Client: What is the target, and where is its site?

Consultant: It is a putative addiction module antidote protein from Alloscardovia macacae, possibly just one domain of it. The site spans helices and loops toward the start of the chain, plus a loop farther along.

Client: Here is the target sequence: MIFMRKFDPSRHLTSPEAIAAYLNETLKMDDTEAFISALGDVAKAQGMSEIAKRAGVRRESLYKSLSSDGNPQFSTIIKVLNALDVEFDMHPVHSEQPIYA

And the starting design, a 90-residue minibinder: SEEEEFIEKKADEIEEIVEEAVEEYEDEEEKEKKRKKYRRRAIAFFRALYKVLSKNEELLDEALDWMKENPKATYEEVIEFAASKVKKVQ

Folding the sequences together gives this model.
Amino acid sequence: MIFMRKFDPSRHLTSPEAIAAYLNETLKMDDTEAFISALGDVAKAQGMSEIAKRAGVRRESLYKSLSSDGNPQFSTIIKVLNALDVEFDMHPVHSEQPIYA
Amino acid sequence: SEEEEFIEKKADEIEEIVEEAVEEYEDEEEKEKKRKKYRRRAIAFFRALYKVLSKNEELLDEALDWMKENPKATYEEVIEFAASKVKKVQ
Repeated sequence: MIFMRKFDPSRHLTSPEAIAAYLNETLKMDDTEAFISALGDVAKAQGMSEIAKRAGVRRESLYKSLSSDGNPQFSTIIKVLNALDVEFDMHPVHSEQPIYA
Repeated sequence: SEEEEFIEKKADEIEEIVEEAVEEYEDEEEKEKKRKKYRRRAIAFFRALYKVLSKNEELLDEALDWMKENPKATYEEVIEFAASKVKKVQ
């Protein structure tokens, strides 16, 4: 029984700032699947055909790779990030940054 | 923290999002597995929303004040409010 419009992040990922923030938040999670799903949301928001073209991959392959059941190779992820003009922002595990909720 | 308070104020909406997302599953073990995944995704999105708003301190303050006056506002309505403020300022 569905009473409400489904939550769809792709409808609101229209600015570079929103895209980067969303990807970064999922990347911080100990959950690879969450990041892949977020990447799919972003690619859908930007236009799956255009992102596939820029990444040099087939659109159907990309759609399948970034689906909830997808398991893309890391090279595919890098190509998609480059197509989105997004950079990784990584921190050393041994930094003195607090791990606190 | 202000971010954690923002997320806590949206906790009911986040749980509503999660429960709607898992209604299609019939197996309770699968349902619970999916709840965890959808909750993480929703929390990440709401944290991203906060971070985008926080890039402009005046916008963040206005959005937070507006949310106090509109406690039932959805995330989409918060986004629409913020967008209207950016266009009028620029």

Consultant: The structures and outcomes I describe are computed predictions, plausible but unverified by measurement. Each trial is compared with the baseline, the best design so far, and every mutation is in the binder.

Client: Take F45M with E76R. Better, worse or a tie?

Consultant: Far worse, by prediction. F45, on binder helix 2, lies against target F7, P9, H12 and Y22. E76, on helix 4, forms a salt bridge with target R11 and a hydrogen bond with H12. The variant has no reliable placement. Putting a positive charge beside R11 may hurt, but the mutations cannot be judged separately.

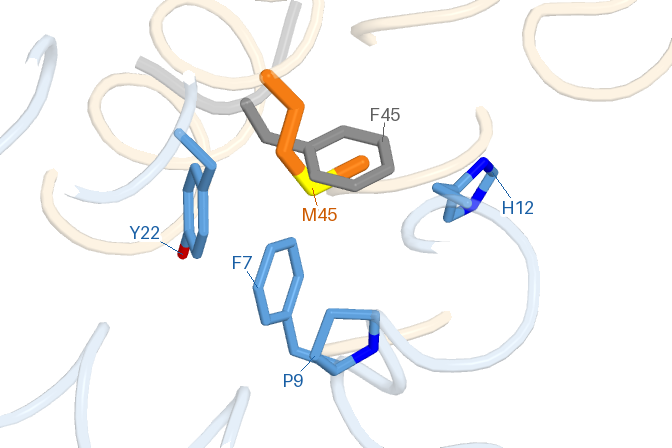
F45M near target F7, P9, H12 and Y22, with the old side chain gray, the new one orange and target residues blue. Only one of the repeated predictions is pictured each time, with dashes for its possible hydrogen bonds; the discussion ignores those that don't recur across predictions.

Client: Gain, loss or no change from K37I with I79A?

Consultant: A predicted gain, and both enter the baseline. On helix 2, isoleucine gives up the lysine's salt bridge to target E33 but still touches it and adds target S68, which binder K34 now hydrogen-bonds. On helix 4, the smaller A79 still meets target H12, while binder Y75 trades its H12 contact for a hydrogen bond to the target D8 backbone. A closer fit near S68 may help.

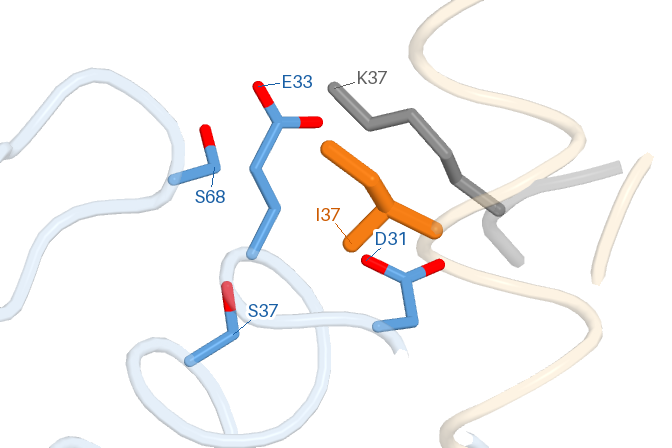
K37I with target D31, E33, S37 and S68.

Client: Does the R40K, Y75H variant hold the target more tightly?

Consultant: Seemingly not; its predicted grip loosens. K40, on helix 2, keeps the salt bridge to target D31 and adds contact with A34. H75, on helix 4, still touches target F7 but lacks the hydrogen bond to the D8 backbone, and binder E76 leaves target H12. The losses suggest helix 4 is the trouble.

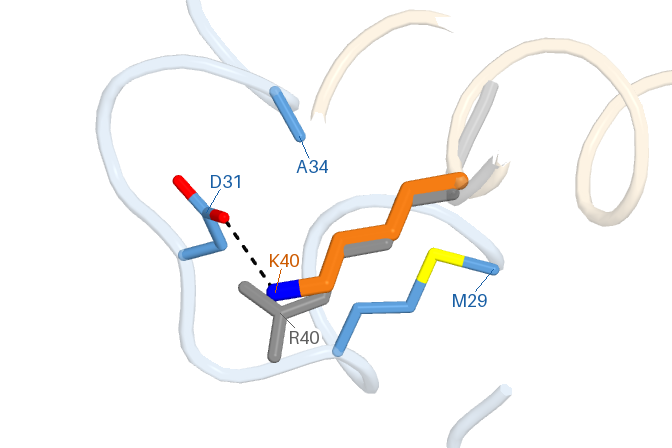
R40K beside target M29, D31 and A34.

Client: Are A42V and K51R likely to reinforce the interaction?

Consultant: No, it is predicted to stay about as is, so neither is kept. Both sit on helix 2. Valine meets target F7 as alanine does. Arginine packs less against target E25 but retains the salt bridge, and remains near the like-charged target K28. The chemistry changes little.

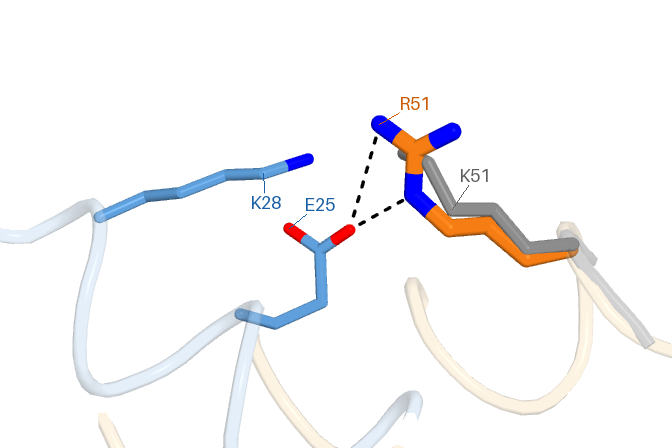
K51R near target E25 and K28.

Client: Would R41H with A79Y compromise the hold?

Consultant: Yes, severely, in the prediction. R41, on helix 2, pairs with target D41. The shorter, mostly neutral histidine drops that salt bridge, though it hydrogen-bonds to the target A34 backbone and touches S37 and A38. The bulky Y79 adds target L13, but salt bridges to target K6 and D69 disappear. The new contacts apparently cannot replace the charge pairs.

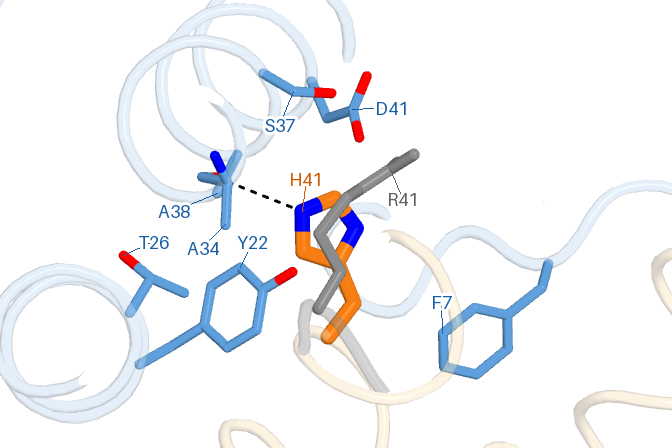
R41H among target Y22, A34, S37, A38 and D41.

Client: How would you tag R41H with R47K?

Consultant: Far worse, as modelled. K47, on helix 2, touches target E25 just as arginine does, while H41 again lacks the bridge to target D41. The binder shifts, gaining contacts at target H12 but losing some at A18, E25 and D69. Recurring in both trials, R41H is the likelier cause.

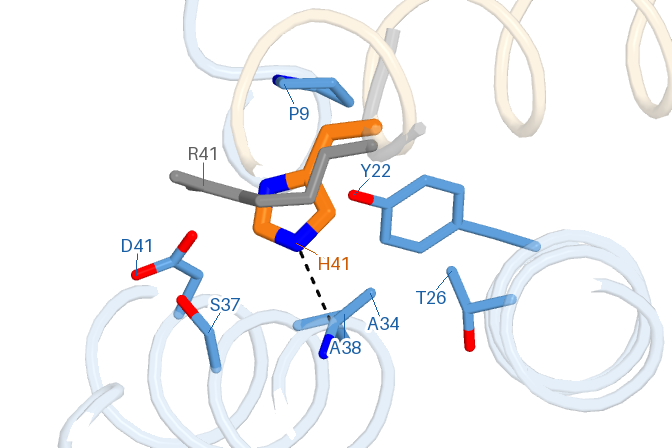
R41H with target A34, S37, A38 and D41.

Client: Do K34F and E80R bring a gain, a loss or no change?

Consultant: A large predicted loss. K34, on helix 2, hydrogen-bonds to target S68 and pairs with D69; phenylalanine can do neither. E80, on helix 4, only grazes target H12. The variant finds no dependable pose, plausibly because the lysine's polar links are gone.

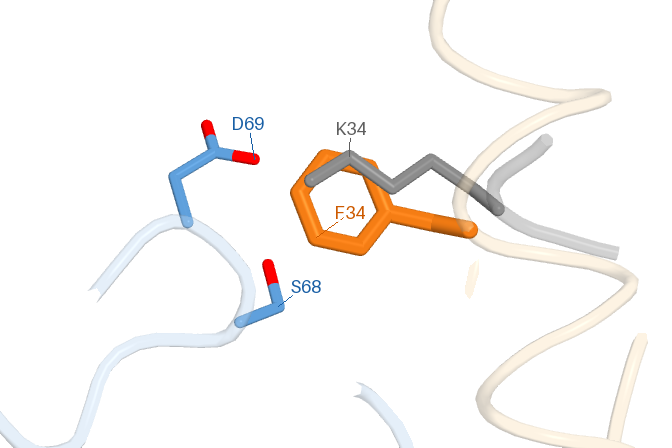
K34F by target S68 and D69.

Client: Is the grip tighter with I37G and A44F?

Consultant: Seemingly not; the modelled grip is far looser, with no clear binding position. On helix 2, A44 nestles among target Y22, E25, T26 and M29, where a ring may not fit. Glycine removes the side chain touching target E33 and S68, and tends to destabilize helices. Either could be responsible.

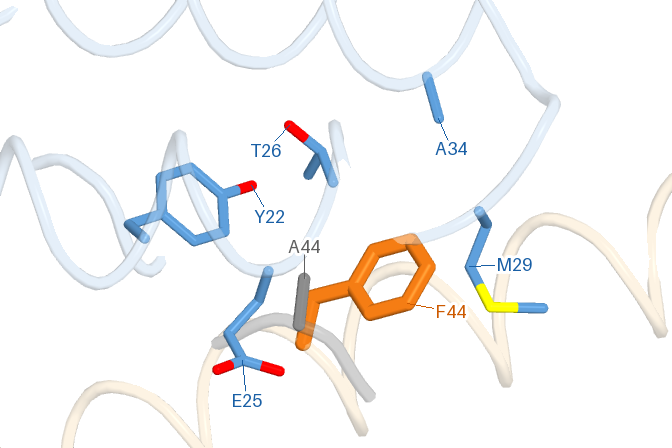
A44F amid target Y22, E25, T26 and M29.

Client: Might R40S and Y75I reinforce the interaction?

Consultant: No, they are predicted to undermine it badly. S40 has a hydrogen bond to target D31 in place of a salt bridge. I75 leaves target F7 and D8 for L13, A18 and the H12 backbone. Binder R41 gains contacts, but binder A42, K51 and V52 lose theirs, suggesting a poorer seating overall.

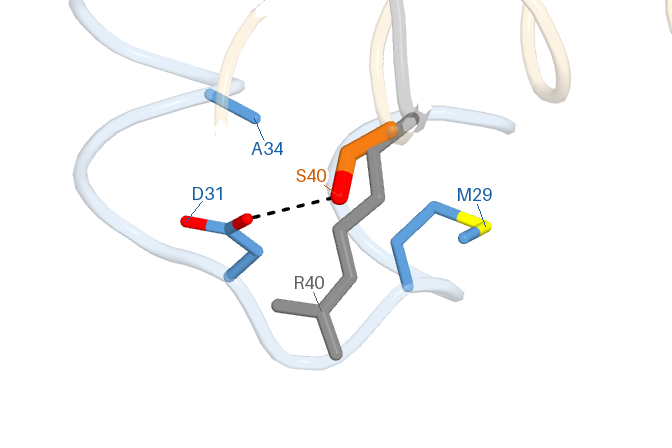
R40S near target M29, D31 and A34.

Client: Would the hold suffer from E24D with E76Q?

Consultant: Yes, it is predicted to suffer greatly. E24, in a binder loop, forms a salt bridge with target K6, and aspartate has less reach. E76 rests on target H12, and glutamine removes its charge near R11. With no trustworthy pose for the variant, these remain possible explanations only.

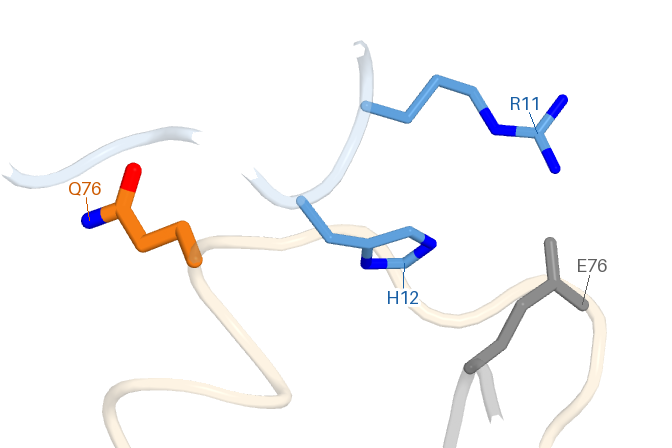
E76Q near target R11 and H12, with the variant laid onto the earlier design's pose.

Client: R40K with F45L: better, worse or a tie?

Consultant: Better, by prediction, and both join the baseline. K40 keeps target M29 and the D31 salt bridge while adding A34. L45 retains target F7, P9, H12 and Y22, so this hydrophobic patch appears not to require a ring. Binder Y38 now reaches target F7, and binder Y75 exchanges its D8 hydrogen bond for contact with H12. The credit cannot be divided, but R40K's earlier setback now looks more attributable to Y75H.

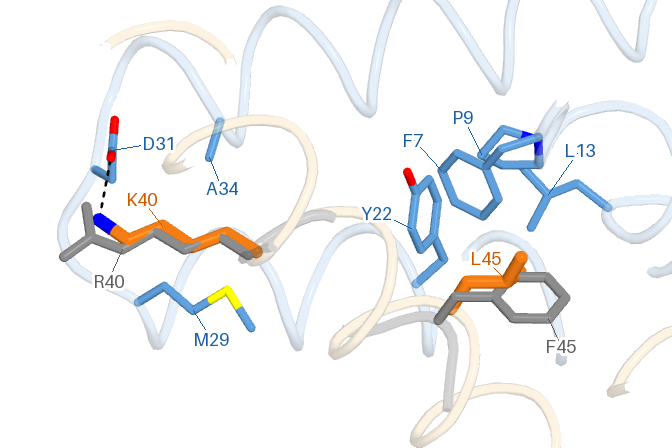
F45L and R40K with target F7, P9, Y22, M29, D31 and A34.

Client: Gain, loss or no change from R41L with A44S?

Consultant: A large computed loss. Leucine touches target F7, A34 and A38 but cannot pair with D41. The more polar S44 keeps target Y22 and E25 but loses M29. Binder K33 gains a bridge to target E33, while binder Y38 and E76 lose packing. Again, nonpolar contact seems a poor substitute for the arginine's charge.

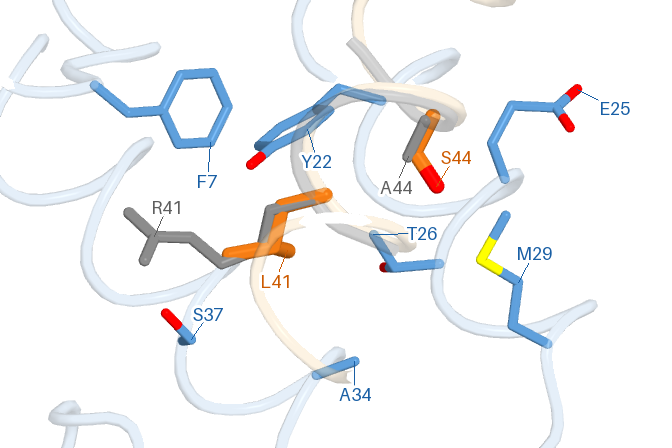
R41L and A44S with target F7, Y22, E25, M29, A34 and S37.

Client: Does K40R with A44F hold on more tightly?

Consultant: Seemingly not; the predicted hold is much weaker, and the placement uncertain. K40R restores an arginine that pairs with target D31 in earlier baselines. That points toward A44F, which probably crowds target Y22, E25 and M29.

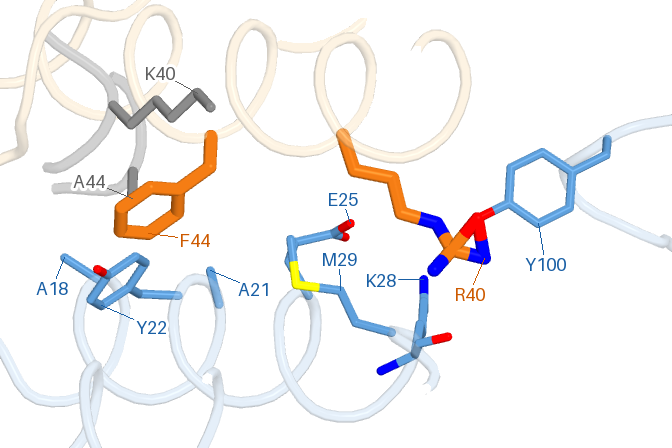
A44F and K40R near target A21, Y22, E25 and M29.

Client: Is the interaction likely reinforced by L45R with E76A?

Consultant: No, it is predicted to be heavily undermined, leaving no credible pose. Arginine brings charge into the largely hydrophobic patch of target F7, P9, H12 and Y22. Alanine cannot make the salt bridges that E76 now has with target R5 and R11. Both look unfavorable.

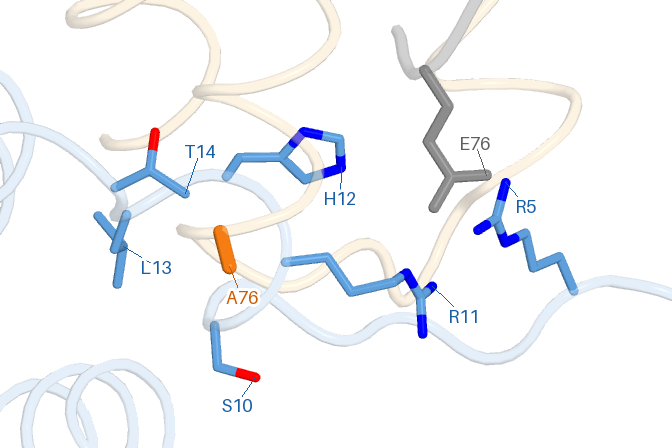
E76A near target R5, R11 and H12, with the variant laid onto the earlier design's pose.

Client: Would K36R with A42V compromise the hold?

Consultant: Unlikely; it is predicted to tighten, and both enter the baseline. K36, on helix 2, has no consistent target contact, whereas arginine's broad charged tip bridges target D31 and E33. V42 stays on target F7. Binder K33 also pairs with target D69, binder L45 adds L13, and binder Y38 switches from packing on F7 to hydrogen-bonding its backbone, though binder V52 leaves target A18. Since A42V features in an earlier tie, K36R is the likelier contributor.

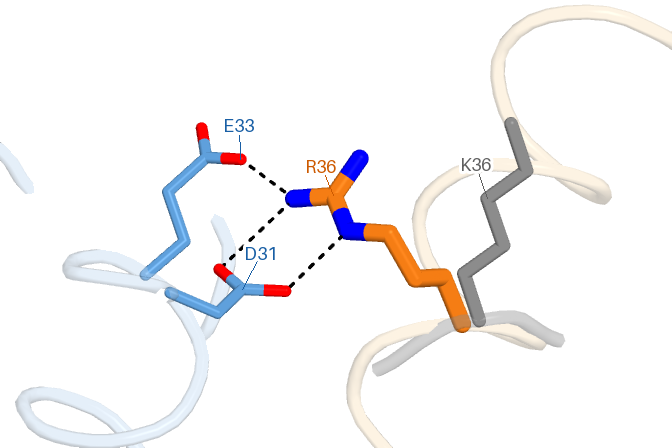
K36R beside target D31 and E33.

Client: What tag goes on R36N with R41Y?

Consultant: Far worse, in the prediction. Both replace charged arginines with neutral residues, removing the salt-bridge partners of target D31, E33 and D41. No convincing pose emerges, consistent with this acidic surface favoring positive charge.

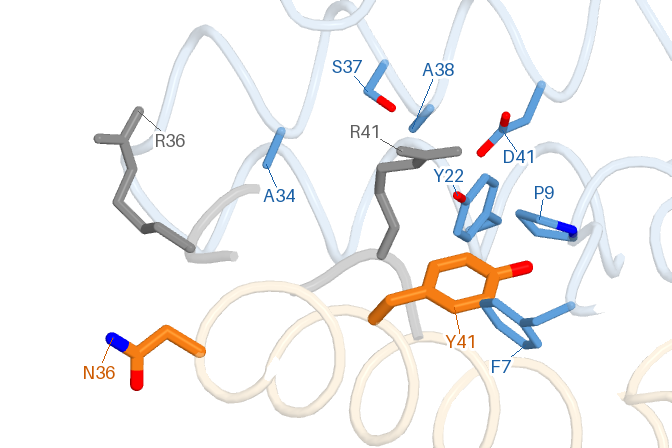
R41Y and R36N, with target Y22, A34, S37, A38 and D41.

Client: Are R41L and L45N a gain, a loss or no change?

Consultant: A large predicted loss. L41 touches target A34 and A38 without the D41 bridge. The small, polar N45 keeps target P9 and Y22 but loses F7, H12 and L13. Binder Y38 picks up target P9, while binder I37 and V52 lose contacts. Charge pairing and hydrophobic packing both appear to suffer.

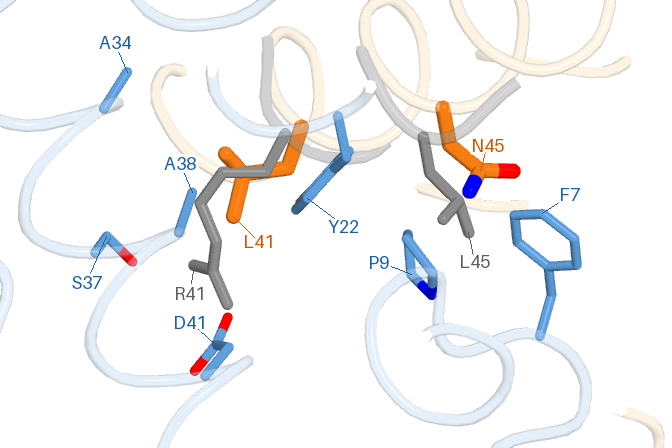
R41L and L45N with target F7, P9, Y22, A38 and D41.

Client: Do E30Q and E80Q give a tighter grip?

Consultant: Seemingly not; the predicted grip stays similar, and the baseline stands. Q30, on helix 2, removes a negative charge near target D69 but hardly touches it. Position 80 only brushes target H12 either way. Both are probably too peripheral to matter much.

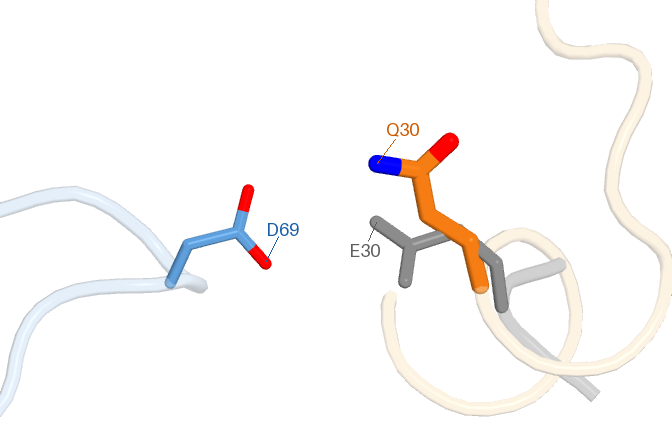
E30Q near target D69.

Client: Which design is best overall?

Consultant: The one carrying K36R, K37I, R40K, A42V, F45L and I79A. It is predicted to be far better than the start, with a confidently modelled interface.

Its sequence is: SEEEEFIEKKADEIEEIVEEAVEEYEDEEEKEKKRRIYRKRVIALFRALYKVLSKNEELLDEALDWMKENPKATYEEVAEFAASKVKKVQ

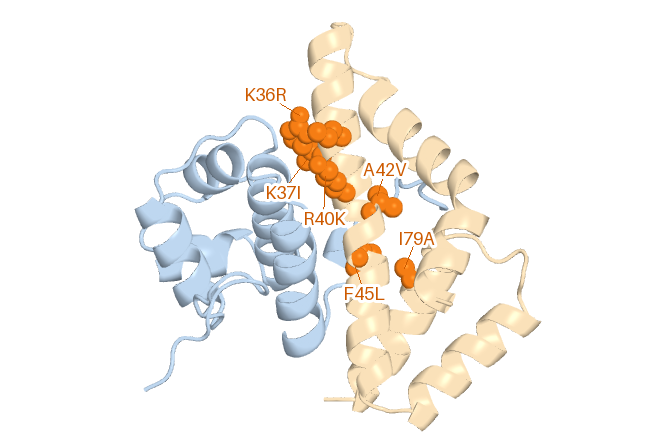
The final complex, with the target pale blue, the binder pale orange and side chains that differ from the start as orange spheres.

Client: So what does this target want from a binder?

Consultant: The predictions favor positive side chains along helix 2: binder R41 for target D41, R36 and K40 for target D31 and E33, and K33 and K34 for target S68 and D69. Among these, binder I37 supplies packing.

They also favor a hydrophobic residue such as leucine at binder position 45, against target F7, P9 and Y22, and a small alanine at position 44. On helix 4, they favor binder Y75 against target F7, an acidic E76 facing target R5 and R11, and a compact A79 by target H12.

They argue against losing the charge at binder positions 34, 41 or 76, adding bulk at 44, or making 45 polar or charged. Because the mutations come in pairs, each single-position preference remains an inference.